# Substitutions in a minibinder against a PEGA domain-containing protein

The target was a PEGA domain-containing protein from the Bacteroidota/Chlorobiota group.

Target sequence: MEKGNIKITRTKQFANKLRSISIFINKKEVDSLAEGETKNFELDAGINEIYVKIDWCKTKPLKIDIRKNETQEFILGSNAAEWKILFSIYYIAYKTENYLYLKKK

Starting binder sequence: SKKLLIPLAVIIALIVLAMMIKEYEGAESPEEKEKKAEKIPSFIRTSTELIIDLYLFDEEEEAEEAKNQ

Structure prediction before any mutation:
């Protein structure tokens, strides 16, 4: 079985500081990240889907193509930072997929 | 200054809440009403927690500035 890795880092932000954000790989919850944590996840090479979730706010599934012995790095955070908090209040109600972000480093 | 963000965030949360209540009252199918009703208390909880997080962060910054004066 060919394997690869992803490394996900959660940024330090004032928003959701005491809460963990759940990590889903291929529609299955595998773990969660506290503020400032970095975790590595081993998964099968090929196409995988990842998304993150807090409460009812989850990102769109991100499709990634992982090569054998490859490590891809991702950054996870909330758009509820500083003055952007005003946008995030709207996102919680109407753009739930935009409250969190998960992007390739 | 972040002192202005807290009252603005509260105002926006109230506006969004009013919009969600209007949409709930206007929903005609039981399925749509149930979905909208589920979101309202969750929105209140999460937006309140976010505003409290911002308030505590801003209060911590003010205390540090006063200490340095």
């Amino acid at each position: 079985m060919e394997k690869g890795n992803i490394k996900i880092t959660r940024t330090k932000q004032f928003a959701n500081k005491l809460r963990s954000i759940s990590i889903f790989i291929n529609k299955k919850e595998v773990d969660s990240l506290a503020e400032g944590e970095t975790k590595n996840f081993e998964l099968d090479a090929g196409i995988n889907e990842i998304y993150v979730k807090i409460d009812w706010c989850k990102t769109k599934p991100l499709k990634i193509d992982i090569r054998k012995n490859e490590t891809q790095e991702f950054i996870l955070g909330s758009n509820a930072a500083e003055w952007k908090i005003l946008f995030s209040i709207y996102y919680i109600a109407y753009k739930t997929e935009n409250y969190l972000y998960l992007k390739k480093k | 200054s972040k002192k202005l963000l807290i009252p603005l965030a509260v105002i926006i949360a109230l506006i969004v809440l009013a919009m969600m209540i209007k949409e709930y009252e206007g929903a005609e199918s039981p399925e749509e009403k149930e979905k909208k009703a589920e979101k309202i208390p969750s929105f209140i909880r999460t937006s309140t927690e976010l505003i409290i997080d911002l308030y505590l962060f801003d209060e911590e910054e003010e205390a540090e500035e006063a200490k340095n004066q």

Nothing was measured in the lab: every structure and outcome came from a model's prediction of the interface.

1. I12T ranked better than the starting binder and became the parent sequence. In the binder's first helix, Thr12 touched target Leu86 and Ile89, as isoleucine had. Binder Leu5 lost target Trp83, but binder Ala9 reached target Ile85, and binder Glu38 and Ser42 made new contacts with target Trp56. The smaller side chain may have let the helices settle differently.

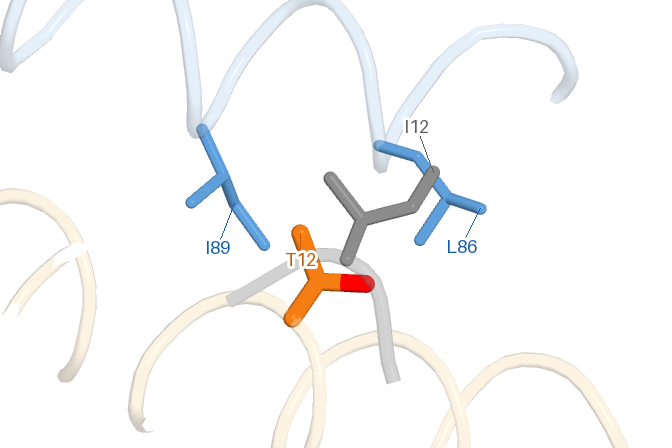
I12T beside target Leu86 and Ile89, with the old side chain gray, the new one orange and target residues blue. Dashes in these pictures mark polar contacts in a single prediction; the description keeps to bonds found in a majority of the models.

2. A13L with F43M came out far behind in the prediction. Ala13 had only grazed target Ile89, whereas Phe43, in the binder's second helix, had rested on a nonpolar patch of target Ile89, Ile92 and Ala93. The variant could not be placed reliably, and either substitution might have been responsible.

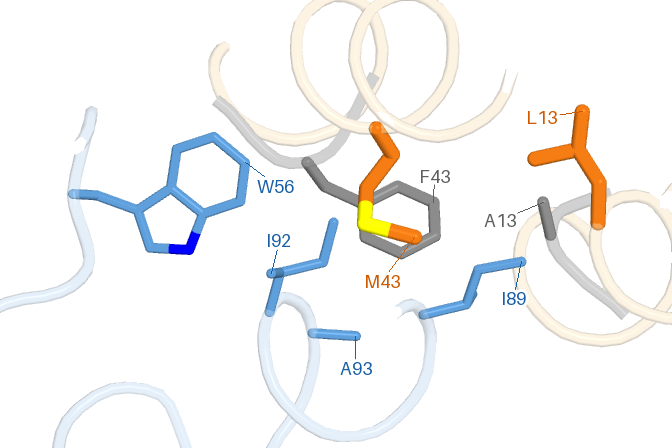
F43M and A13L with target Trp56, Ile89, Ile92 and Ala93.

3. V16F with K39R ranked about level with the parent sequence and was not kept. Val16 had touched only target Tyr94, while phenylalanine also reached Ile89, Tyr90 and Ala93. However, Arg39 gave up lysine's contact with target Trp56, and binder Thr12 lost target Ile89, so gains and losses may have cancelled.

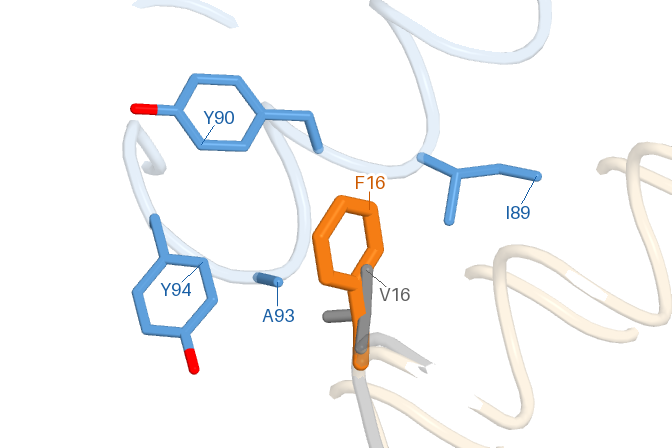
V16F with target Ile89, Tyr90, Ala93 and Tyr94.

4. For A9F with K39I, the predicted effect was strongly negative, leaving no dependable model of the complex. Ala9 had sat against target Ile85, and Lys39 against target Trp56. A ring may have crowded the first site, or branched isoleucine may have fitted the second poorly.

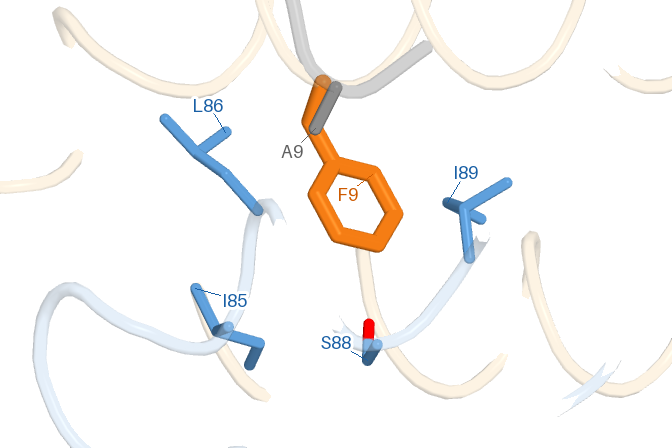
A9F with target Ile85, Leu86, Ser88 and Ile89.

5. F43M alone ranked far worse, and the binder's placement was again uncertain. This substitution was thus enough to produce a setback like that of trial 2. Flexible methionine probably could not replace the broad ring lying on target Ile89, Ile92 and Ala93.

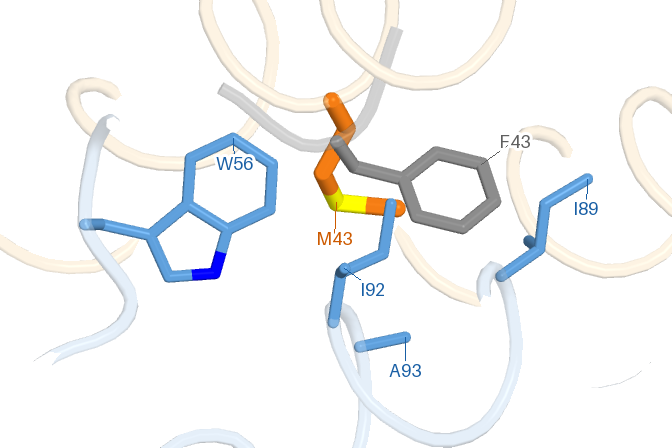
F43M with target Trp56, Ile89, Ile92 and Ala93.

6. F43Y with L50W fell far behind, with no trustworthy arrangement of the chains. Leu50 had nestled among target Phe14, Ala15, Ala80 and Ile85, where tryptophan may have been too bulky. This trial could not separate that effect from the hydroxyl added at binder position 43.

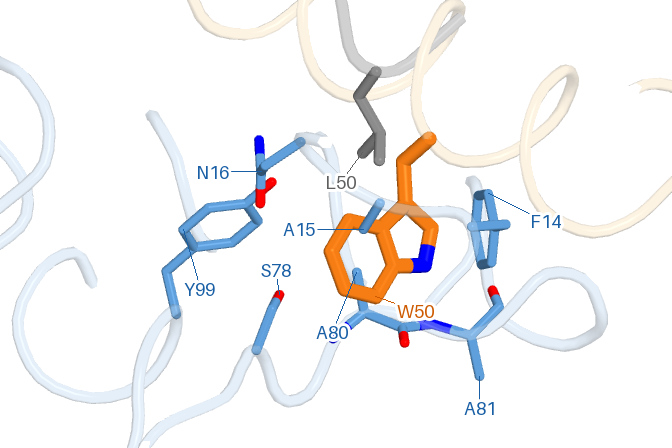
L50W, overlaid on the parent sequence's pose, with target residues including Phe14, Ala15 and Ala80.

7. V16F with K35E came out ahead, and both entered the parent sequence. Phe16 again spread from target Tyr94 across Ile89, Tyr90 and Ala93, while neither residue at binder position 35 touched the target steadily. The difference from trial 3 could have reflected keeping Lys39, reversing the charge at position 35, or both.

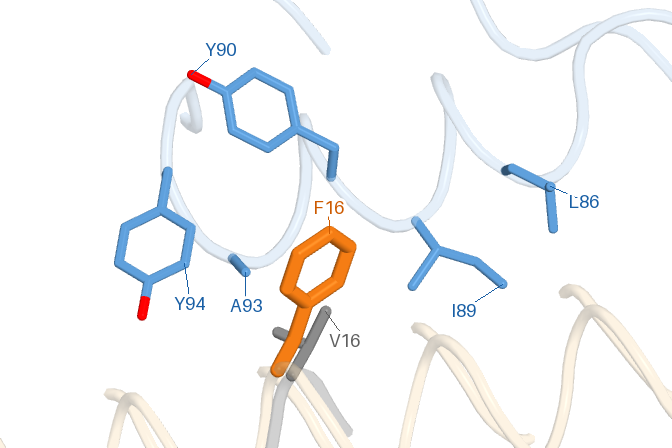
V16F with target Leu86, Ile89, Tyr90, Ala93 and Tyr94.

8. Together, M20V, E23F, F43W and F57W ranked far worse and gave no reliable complex. Met20 had touched target Ala93, and Glu23 had made a hydrogen bond to target Tyr94 that phenylalanine could not supply. The tryptophans enlarged rings already seated near target Ile92 and Phe14, respectively. Lost bonding and crowding were both plausible causes.

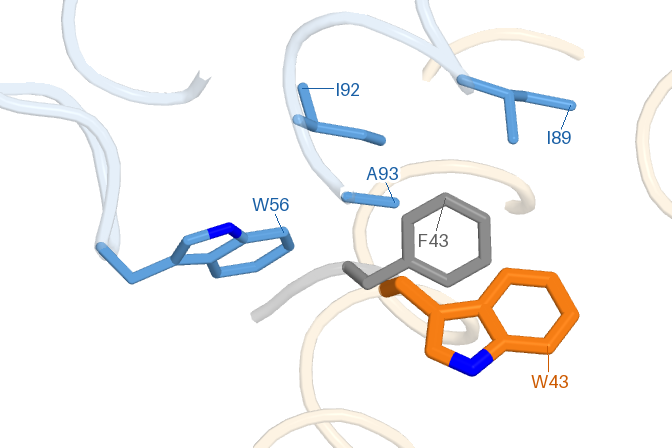
F43W with target Trp56, Ile89, Ile92 and Ala93.

9. K2Y, F43Y, T46L and E49Q had a strongly positive predicted effect, and all four were carried forward. Leu46 gave up threonine's hydrogen bond to target Asp55 but lay against Ile54, Asp55, Cys57 and Ile92, a largely nonpolar site that plausibly suited it. Tyr2, in a binder loop, traded a salt bridge with target Glu82 for packing on Glu82 and Trp83, and Gln49 replaced a salt bridge to target Arg19 with a hydrogen bond. No substitution could be credited alone. Tyr43 kept phenylalanine's contacts, pointing to L50W as the likelier problem in trial 6.

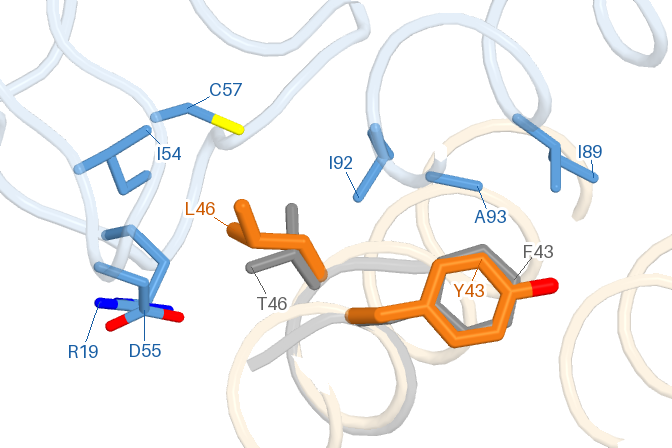
T46L and F43Y with target residues including Ile54, Asp55, Cys57, Ile89 and Ile92.

10. Y2Q with D53S ranked far below the new parent sequence. Gln2 lost tyrosine's contacts with target Glu82 and Trp83. Ser53 still touched target Phe14 but lost Ala15 and aspartate's hydrogen bond to the Asn16 backbone, perhaps because serine was too short. Either loss could have mattered.

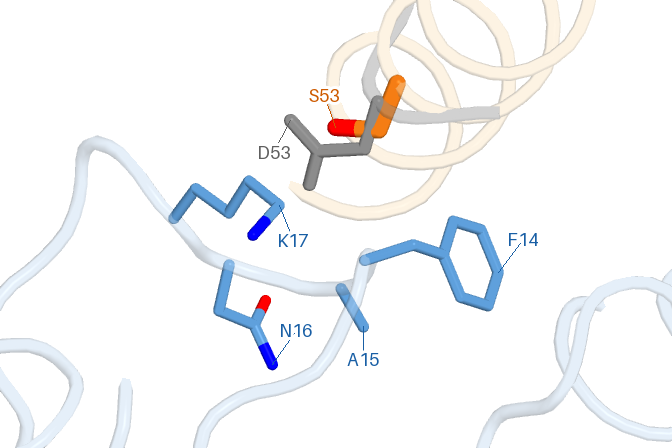
D53S with target Phe14, Ala15, Asn16 and Lys17.

11. With M19L, Y43L, R45N and L46R, the binder came out far behind and could not be positioned with confidence. Met19 had touched target Tyr94, and Arg45 had formed a salt bridge with target Asp55. Removing that bridge, losing the Tyr43 ring or putting a charge into the nonpolar site of Leu46 could each have contributed.

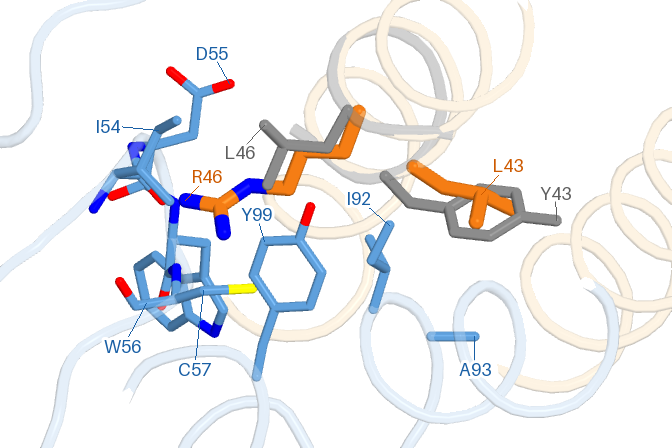
L46R and Y43L, overlaid on the parent sequence's pose, with target residues including Ile54, Asp55 and Ile92.

12. T12W with S42L had a large negative predicted effect, and no convincing complex emerged. Ser42 had touched target Trp56 and hydrogen-bonded to its backbone, a role ill suited to leucine. Tryptophan may also have been too large for the place of Thr12 beside target Leu86.

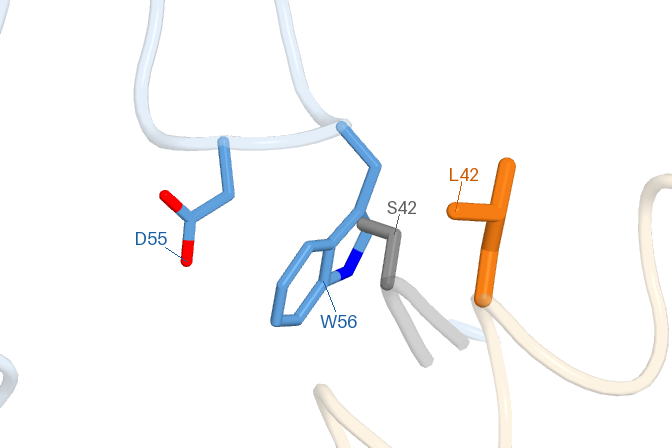
S42L with target Asp55 and Trp56.

13. F16V with L46Y ranked far worse, leaving the new contacts unresolved. Valine presumably surrendered much of the reach of Phe16 along the target helix, but earlier parent sequences had tolerated it. Suspicion therefore fell more on Tyr46, which may have overfilled the space between target Ile54 and Ile92.

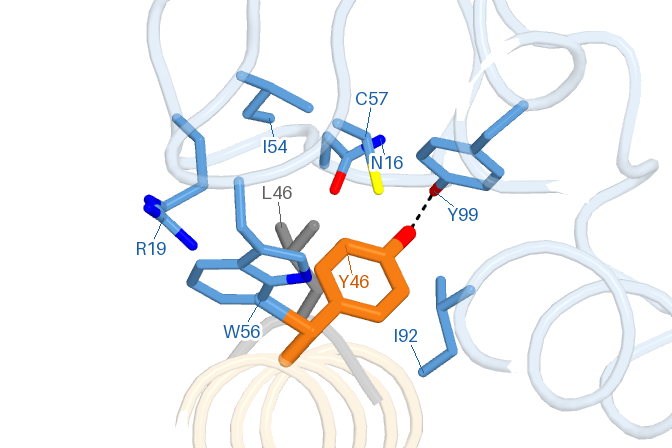
L46Y with target residues including Ile54, Trp56, Cys57 and Ile92.

14. F16M, L46K, S47W and F57H together finished far behind in the prediction, without a credible placement. Lys46 brought charge to a nonpolar site, and Trp47 added bulk where serine had just brushed target Ile89 and Ile92. The other substitutions replaced phenylalanines lying on target Tyr90 and Phe14, so the cause remained open.

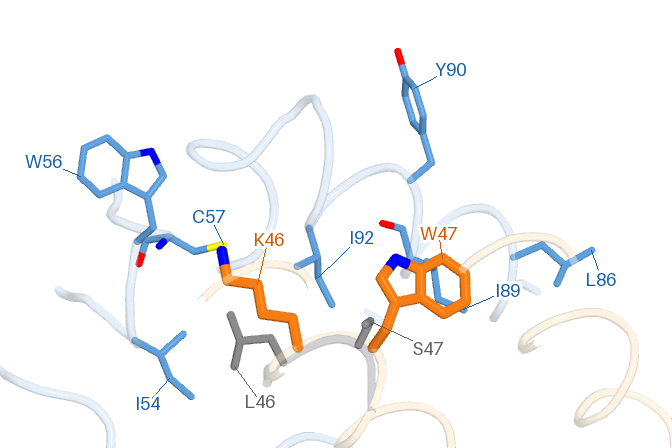
L46K and S47W, overlaid on the parent sequence's pose, with target residues including Ile54, Ile89 and Ile92.

15. F16L with P41A ranked better, and both joined the parent sequence. Leu16 kept the contacts with target Ile89, Tyr90, Ala93 and Tyr94, so a ring appeared unnecessary there. Binder Glu35 gained target Trp56, while binder Ala13 lost target Ile89. Neither Pro41 nor Ala41 touched the target steadily. The contacts did not clearly explain the gain, although replacing proline may have steadied the second helix.

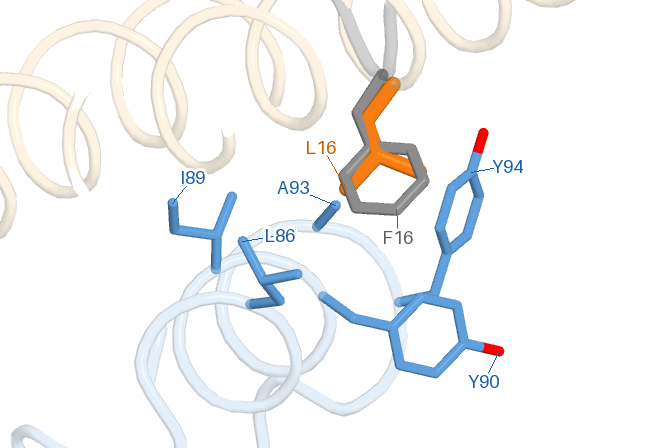
F16L with target Leu86, Ile89, Tyr90, Ala93 and Tyr94.

16. For M20V, E38W, Y43I and I51L, the predicted effect was sharply negative. Ile43 kept only target Ala93, losing Ile89 and Ile92, and Val20 kept target Tyr94 but lost Ala93. Trp38 stayed on target Trp56, and Leu51 added target Ile85 to Ile89. Thinner coverage of the target helix was a likely cause, though no substitution was isolated.

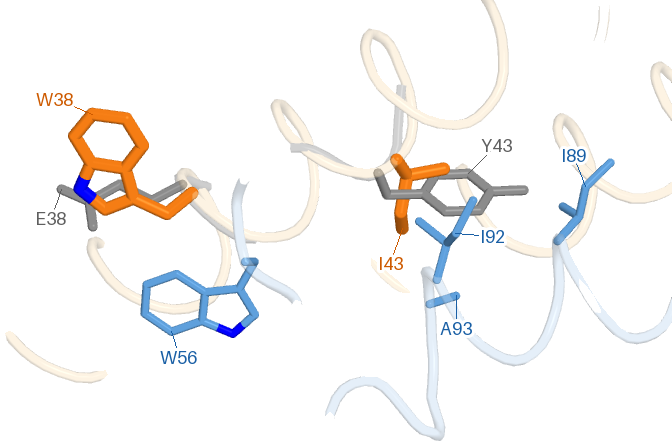
Y43I and E38W with target Trp56, Ile89, Ile92 and Ala93.

The best design came from trial 15 and ranked far better than the start. It carried K2Y, I12T, V16L, K35E, P41A, F43Y, T46L and E49Q.

Final binder sequence: SYKLLIPLAVITALILLAMMIKEYEGAESPEEKEEKAEKIASYIRLSTQLIIDLYLFDEEEEAEEAKNQ

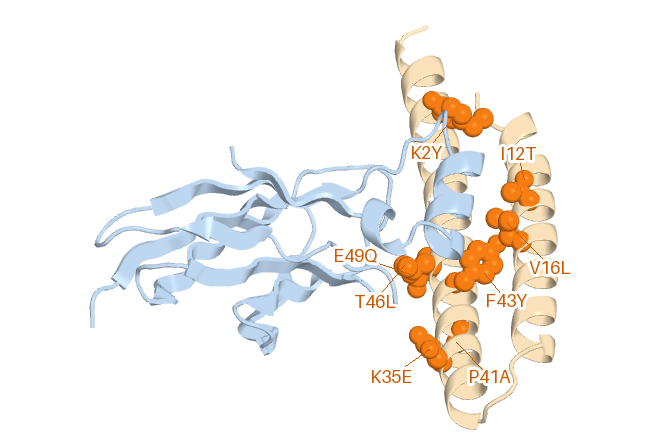
The final complex, with the target pale blue, the binder pale orange and side chains that differ from the start as orange spheres.

Overall, the predictions favored nonpolar coverage of the target's helical surface from Ile85 to Tyr94 and the sites beside it. On the binder, this meant phenylalanine or tyrosine at position 43, leucine or phenylalanine at 16, and leucine at 46 and 50. Around that core, the best design held polar links from binder Glu23, Arg45 and Gln49 to target Tyr94, Asp55 and Arg19, respectively, and from binder Ser42 and Asp53 to the backbones of target Trp56 and Asn16.

Only the preferences for threonine over isoleucine at binder position 12 and phenylalanine over methionine at 43 rested on single substitutions. Less directly, the predictions argued against other nonaromatic residues or tryptophan at 43, a positive charge or large ring at 46, bulky rings at 9, 12, 47 and 50, and giving up the hydrogen bonds to the target's backbone.